A nanobody against a gammaproteobacterial STAS-like domain

The nanobody covered a surface near the amino terminus of its target, a STAS-like domain-containing protein from Gammaproteobacteria. There a strand, short helical stretches and their connecting loops presented acidic side chains beside an exposed patch of nonpolar ones.

Target sequence: MAVITKEFIRIADDFSDMPYGRDELDGPFNGKVFREKILTPSLKAYPIVHIDMNGTMGYGSSFLDEAFGGLVRDDGFSADELKSRLKLEHSRATVLNRAWNYIEEASN

Starting nanobody: QVQLQESGGGLVQAGGSLRLSCAASGSLSLFHNVGWYRQAPGKQREFVAISMRRGINYAGSVKGRFTISRDNAKNTVYLQMNSLEPEDTAVYYCNVQRRGQSYWGQGTQVTVSA

In silico complex, binder last:
């Protein structure tokens, strides 16, 4: 049985090339919308989700905290589970480190 | 490049409905985000409704009253506006976006009288 086990999402193409802020008060392409409309549904549908974070105008702390930290705080995922299931890609390691730090901080 | 032309605005009494249209000169399927924004006199432009590849985002003030849709065969985006309130009075702009490019229409006036 061939099973599709991986989903691919590119934030710049599937969401916005200027993601910004935490929630609606900050605009339409915020971290809560990304998490609720795209990220969490994908994690519920596929065992592996790959997020290409390249191609945007950058990421602020509120966006990363809400999008990725919110997976643990609000959506019932564990940081350990995400380490094996969520694959983040960016050419700058600092972006990846910040996103993972928010996930790990949320589990404390 | 794409050109956008809004239509369907006008004067309506509170509680009424309007349907805005935005005709595009090219294929709407090329754009990741297609939506409506509005600007009231003396205020900043704000988003109203955005159709993304993976869902629709409405501003809280219009959720449940407004519905965005598109007809890719006609290259047209619609905004159905029901239960209009005077606070909805604004110029409504169509917007399409693709990777670093954003295109706007000229706007259509919507005026809601008490």
């Amino acid at each position: 049985m061939a099973v599709i086990t991986k989903e691919f999402i590119r934030i710049a193409d599937d969401f916005s090339d200027m993601p910004y802020g935490r929630d609606e008060l900050d605009g339409p392409f915020n971290g809560k919308v990304f998490r609720e409309k795209i990220l969490t549904p994908s994690l519920k549908a596929y065992p592996i989700v790959h997020i290409d974070m390249n191609g945007t105008m950058g990421y602020g702390s509120s966006f990363l905290d809400e999008a990725f930290g919110g997976l643990v705080r609000d959506d019932g995922f564990s940081a350990d589970e995400l380490k094996s299931r969520l694959k983040l890609e960016h050419s700058r390691a600092t972006v990846l480190n910040r996103a993972w730090n928010y996930i790990e901080e949320a589990s404390n | 490049q794409v050109q956008l032309q809004e239509s369907g605005g006008g004067l309506v009494q509170a509680g009424g409905s309007l349907r805005l249209s935005c005709a595009a000169s090219g294929s709407l399927s090329l754009f990741h985000n297609v939506g409506w924004y509005r600007q009231a006199p003396g205020k900043q432009r704000e988003f109203v409704a955005i159709s993304m590849r993976r869902g629709i985002n409405y501003a809280g003030s219009v959720k449940g009253r407004f519905t965005i849709s598109r007809d890719n065969a006609k290259n047209t985006v619609y905004l159905q506006m029901n239960s209009l309130e005077p606070e909805d009075t604004a110029v409504y702009y169509c917007n399409v976006q693709r990777r670093g490019q954003s295109y706007w229409g000229q706007g259509t006036q919507v005026t809601v009288s008490a």

All structures and binding outcomes were predictions, obtained by evaluating computer-generated interfaces rather than by measurement. Each design was made from the best one so far, called the parent, and compared with it. Residues are numbered sequentially along each chain, and mutations always refer to the nanobody.

(1) If R54F, N57R and G100A were made together, binding was predicted to be far poorer. In the parent, R54 in CDR2 formed a salt bridge with target E7 and lay against I38, while nearby N57 hydrogen-bonded to the backbone of target P28. The backbone of G100 in CDR3 bonded to target D17. The variant had no reliable docked structure, and this design could not apportion the blame.

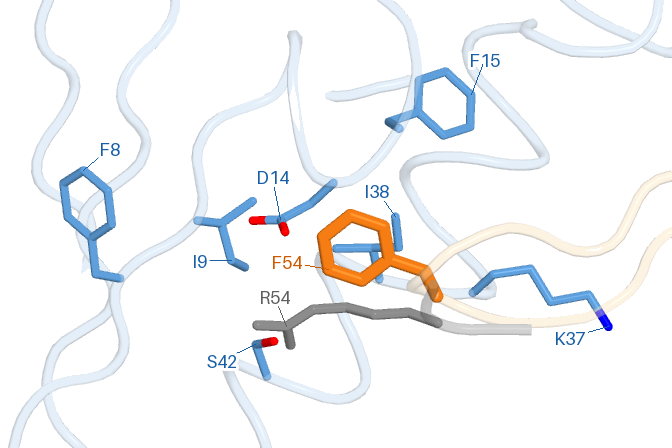
R54F, overlaid on the parent's pose near target D14, F15 and I38, with the old side chain gray, the new one orange and target residues blue. Throughout, dashed lines are the polar contacts of just the one model drawn; the text follows the consensus of the predictions, so the two can differ.

(2) The R54P variant was built from the same parent and was the much weaker binder in the prediction. No convincing complex emerged. Proline could neither pair with target E7 nor match arginine's reach toward I38, and its ring may also have constrained the loop.

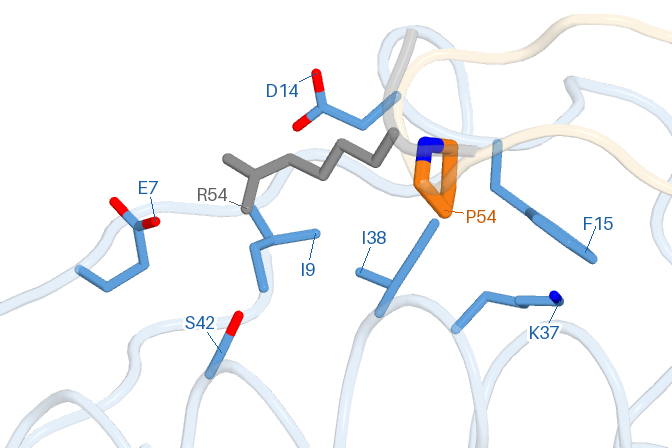
R54P, overlaid on the parent's pose near target E7, D14 and I38.

(3) Through G100A alone, computed affinity fell sharply, and the binding geometry became uncertain. Glycine had offered its backbone to target D17. Even an added methyl group may have crowded that approach or disfavored the backbone shape it required.

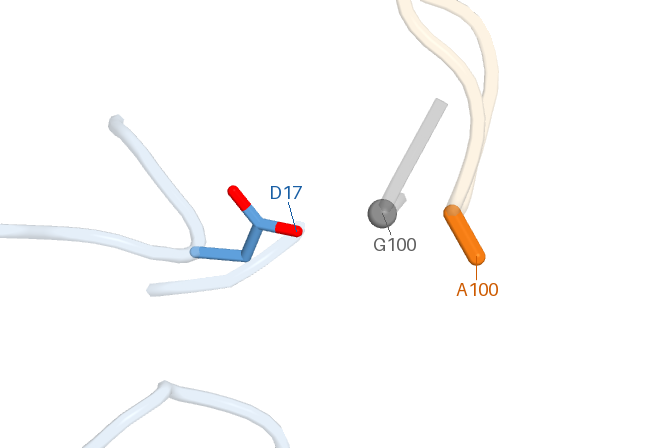
G100A, overlaid on the parent's pose beside target D17.

(4) With R54I, binding was expected to be much poorer, and no dependable placement was found. Isoleucine might have suited target I38, but it offered no charge to E7. Taken with the proline result, this suggested that nonpolar contact could not replace arginine's long, positively charged side chain.

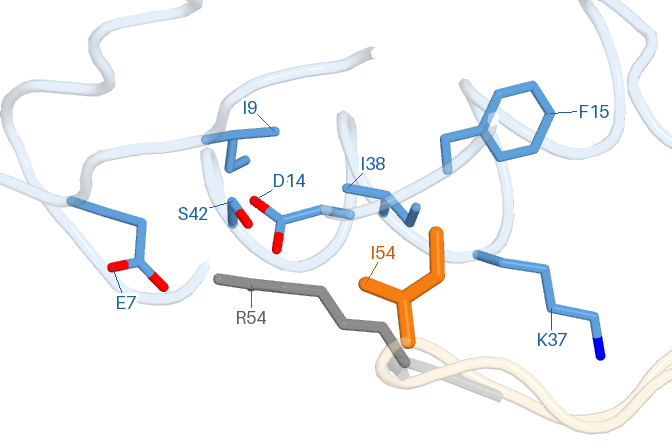
R54I, overlaid on the parent's pose near target E7, D14 and I38.

(5) The R99Y variant, altered in CDR3, was predicted to be by far the weaker binder. R99 had rested against target D13 and formed a salt bridge with it, despite the like charge of target R10 nearby. Tyrosine removed both attraction and repulsion, and the variant could not be docked with confidence, suggesting that the attraction mattered more.

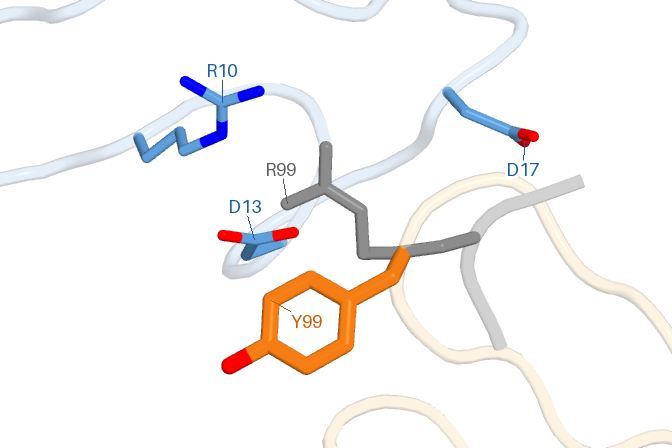
R99Y near target R10, D13 and D17.

(6) When N33F was introduced into CDR1, modelled affinity dropped steeply. The asparagine had hydrogen-bonded to the backbone of target F15 while touching F29. A phenyl ring might seem suited to such aromatic neighbors, but it was bulkier and could not make that bond, which may explain why no settled complex was obtained.

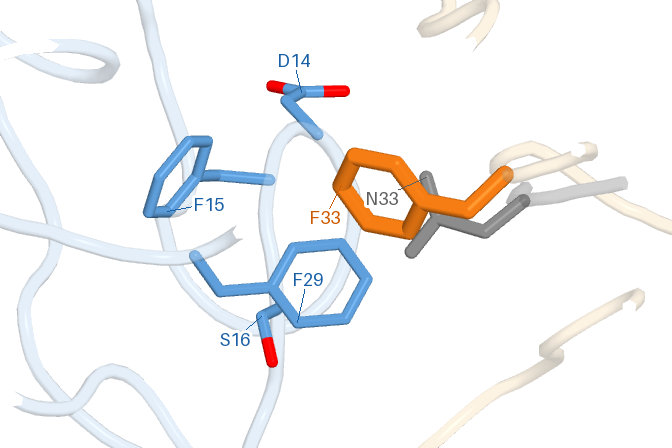
N33F near target F15, S16 and F29.

(7) If Y58R was made in CDR2, binding was likely to be far poorer, with no trustworthy model of the complex. Y58 had no persistent contact with the target, so the contacts did not explain the loss. An effect on the nanobody's own structure was possible.

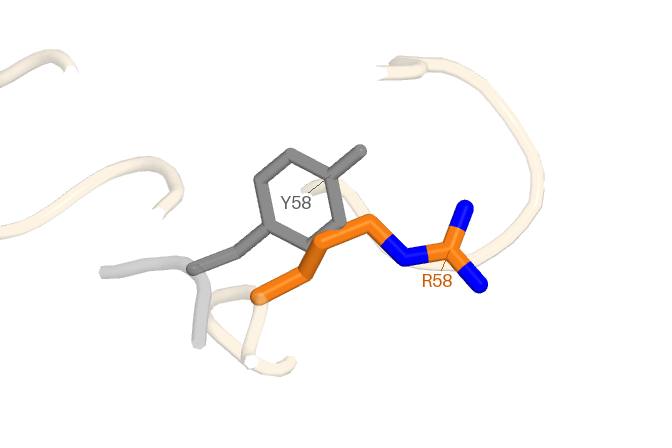
Y58R, with no target residue close enough to be drawn.

(8) The R99W variant was also computed to bind much more weakly than the parent and lacked a well-defined position on the target. Like tyrosine, tryptophan supplied a broad ring but no charge for target D13. Aromatic surface appeared to be a poor exchange for the salt bridge.

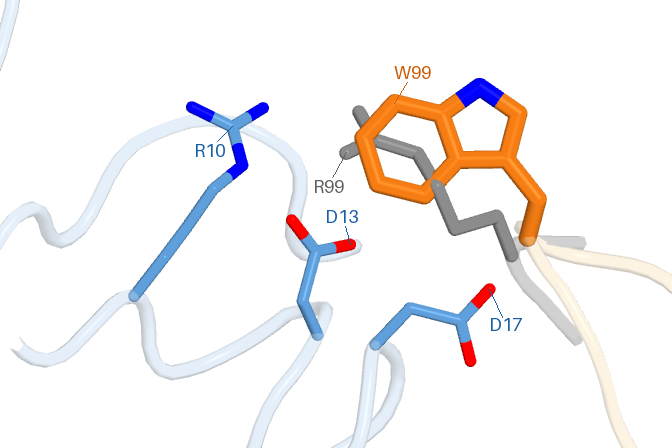
R99W, overlaid on the parent's pose near target R10, D13 and D17.

(9) Under the combined mutations N33I, R99I and G100S, predicted affinity fell heavily, leaving no credible binding arrangement. The isoleucines could not reproduce the hydrogen bond to target F15 or the salt bridge to D13, and serine added a side chain beside D17. Any or all of these could have been responsible.

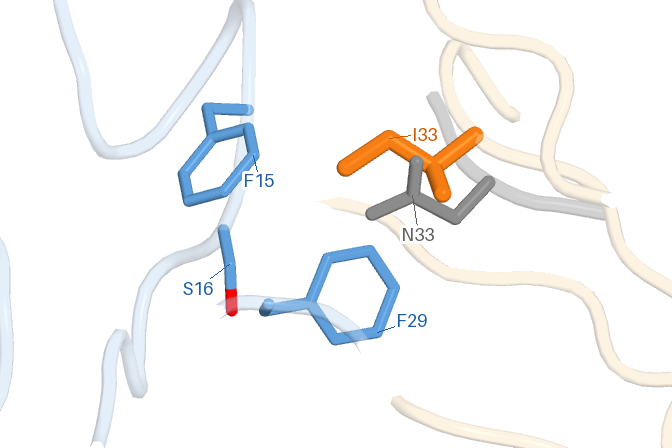
N33I near target F15, S16 and F29.

(10) With H32Y, N57A and G100E together, binding was expected to be far worse, and docking was again inconclusive. H32 in CDR1 had bonded to the backbone of target D13. Alanine lacked the amide with which N57 engaged target P28, and glutamate brought negative charge toward D17. Their separate effects remained unresolved, and the starting nanobody was still the parent.

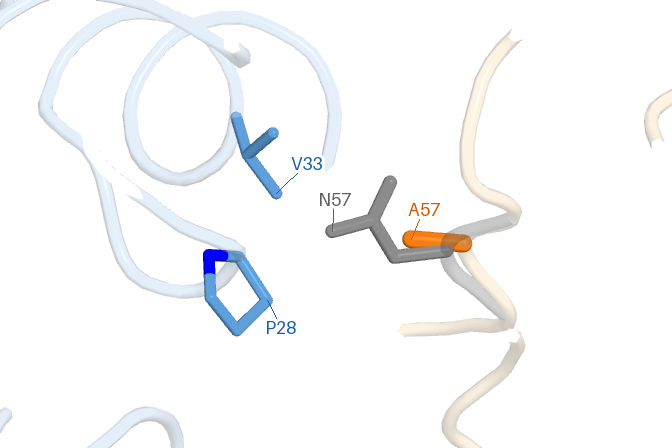
N57A, overlaid on the parent's pose near target P28 and V33.

(11) The A59Y variant, changed in CDR2, was predicted to be much the stronger binder. Alanine had only grazed target E24, whereas tyrosine lay against it, and framework residue F47 gained contact with target G27. The larger side chain probably filled unused space at the edge of the interface. This design became the parent.

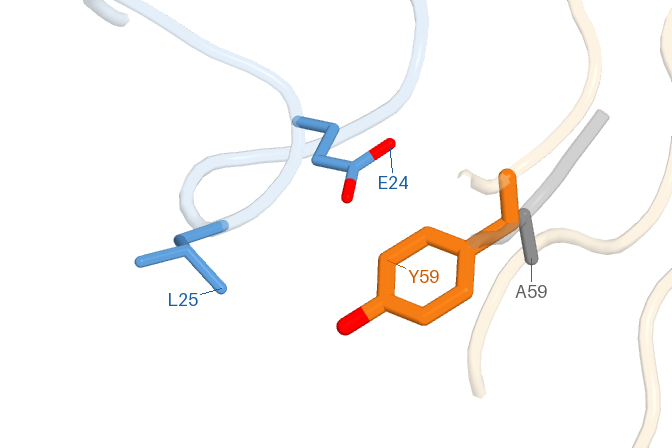
A59Y beside target E24 and L25.

(12) Through R53K in CDR2, computed affinity held about steady. Lysine preserved arginine's salt bridge with target D14 and also rested against that residue, suggesting that either long, positive side chain could serve. The parent, with R53, was retained.

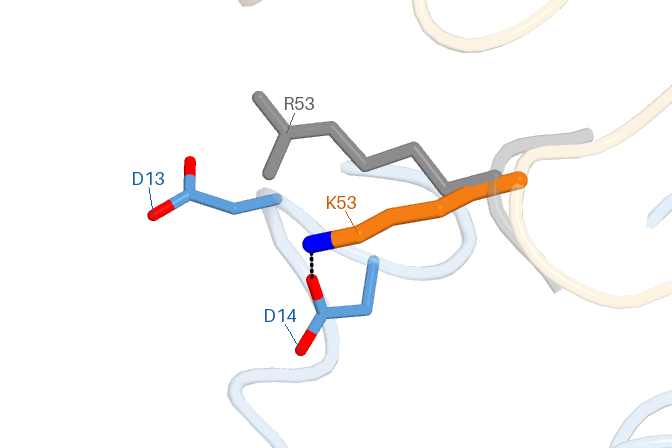
R53K beside target D13 and D14.

(13) If G55A was made in CDR2, binding was predicted to be better. Glycine had no lasting target contact, but the new methyl group met target K37, and the nanobody's R54 gained contact with D14. In exchange, M52 lost contact with target V33 and K37, I56 lost a backbone hydrogen bond to K37, and framework K63 came near that lysine's like charge. The loop apparently found a better overall fit, and A55 was carried forward.

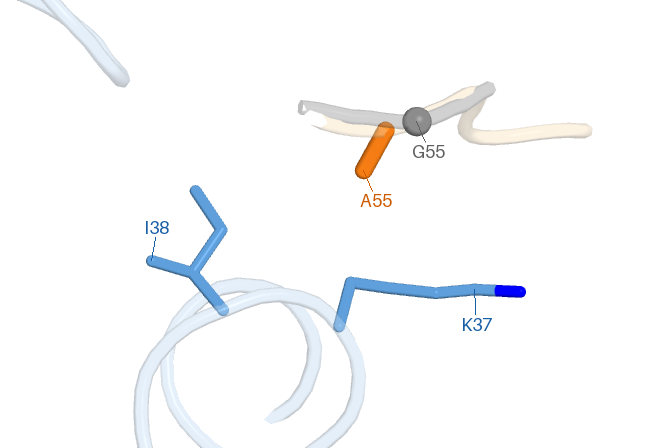
G55A beside target K37 and I38.

(14) The Y58G variant was built from this new parent and was modelled as a far weaker binder, with no secure placement. Y58 only brushed target E24, too little to explain the result. Since arginine had also fared badly here, the tyrosine may have supported the shape of CDR2.

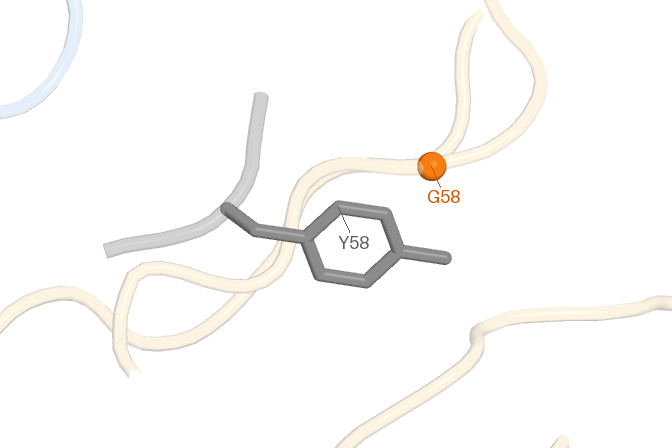
Y58G, overlaid on the parent's pose, with no target residue close enough to be drawn.

(15) When A55S, R99L and G100N were combined, expected affinity declined sharply, and no reliable complex was found. Serine made the contact with target K37 more polar, leucine removed the charge facing D13, and asparagine added bulk where glycine now only skimmed D17. The loss agreed with earlier results at positions 99 and 100, so it said little about serine. The parent stood.

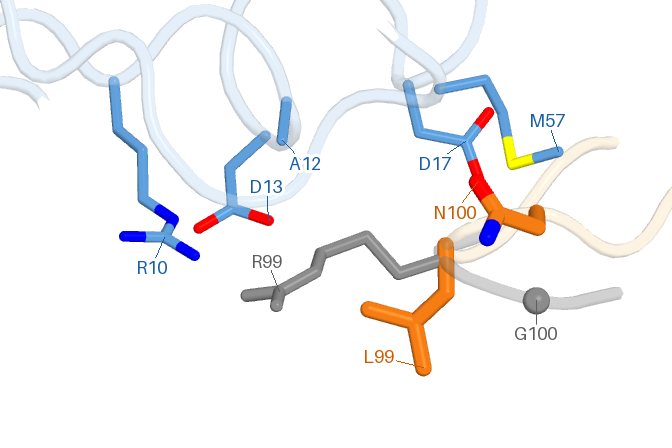
R99L and G100N, overlaid on the parent's pose near target R10, D13 and D17.

(16) With S29A and L30S in CDR1 and I50V in CDR2, binding was predicted to improve. Positions 29 and 30 had no consistent target contact before or after. The smaller valine kept isoleucine's contacts with target P28 and F29, while the nanobody's R53 gained contact with D13. A subtle reseating was plausible, but no single mutation could be credited. All were carried forward.

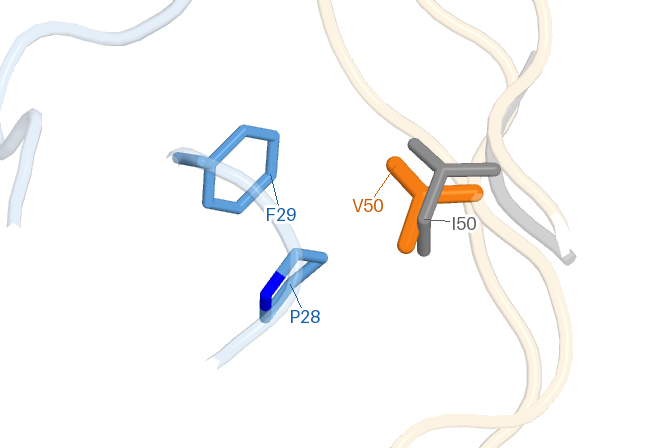
I50V beside target P28 and F29.

(17) The A55E variant was, by prediction, much weaker than its parent. Glutamate still touched target K37 but formed no salt bridge with it, while R53 lost contact with target D13 and R54 with I38. Its size or charge probably disturbed the neighboring arginines in a space that had suited a methyl group. The mutation was not kept.

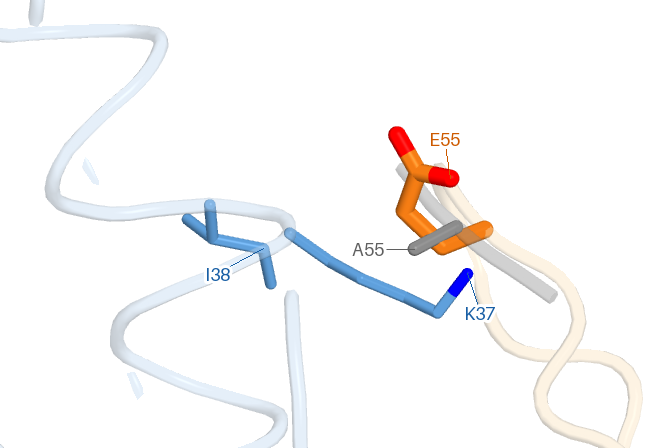
A55E beside target K37 and I38.

The best design overall was design 16, which carried S29A, L30S, I50V, G55A and A59Y. It had a confidently modelled interface and was predicted to bind far better than the starting nanobody.

Final nanobody: QVQLQESGGGLVQAGGSLRLSCAASGSLASFHNVGWYRQAPGKQREFVAVSMRRAINYYGSVKGRFTISRDNAKNTVYLQMNSLEPEDTAVYYCNVQRRGQSYWGQGTQVTVSA

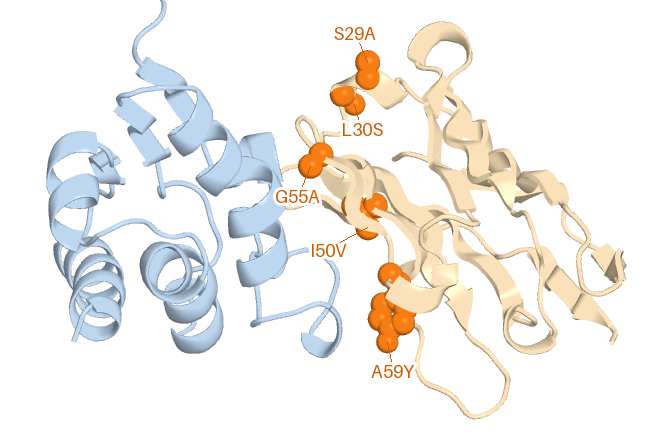
The final complex, with the target pale blue, the nanobody pale orange and the side chains that differ from the start shown as orange spheres.

The predictions favored long, positive side chains facing the target's acidic residues. In the final model, R54 paired with target E7 and D14 and bonded to the backbone of F8, R53 paired with D14, and R99 with D13. Lysine served about equally at position 53, but every uncharged replacement tried at 54 or 99 fared badly.

The target's nonpolar patch around F15, P28 and F29 was covered by the nanobody's F47, V50 and M52. Beside them, N33 and N57 bonded to the target backbone, although N57 was never tested alone. Glycine was preferred at position 100, next to target D17. The gains traceable to single mutations came from added packing, with tyrosine at 59 against target E24 and alanine at 55 against K37.

The predictions argued against a bulky nonpolar residue at 33, even a small side chain at 100, glutamate at 55, and replacement of Y58, which mattered despite scarcely meeting the target. They favored preserving the charged and backbone contacts while filling the spaces beside them with uncharged side chains of suitable size.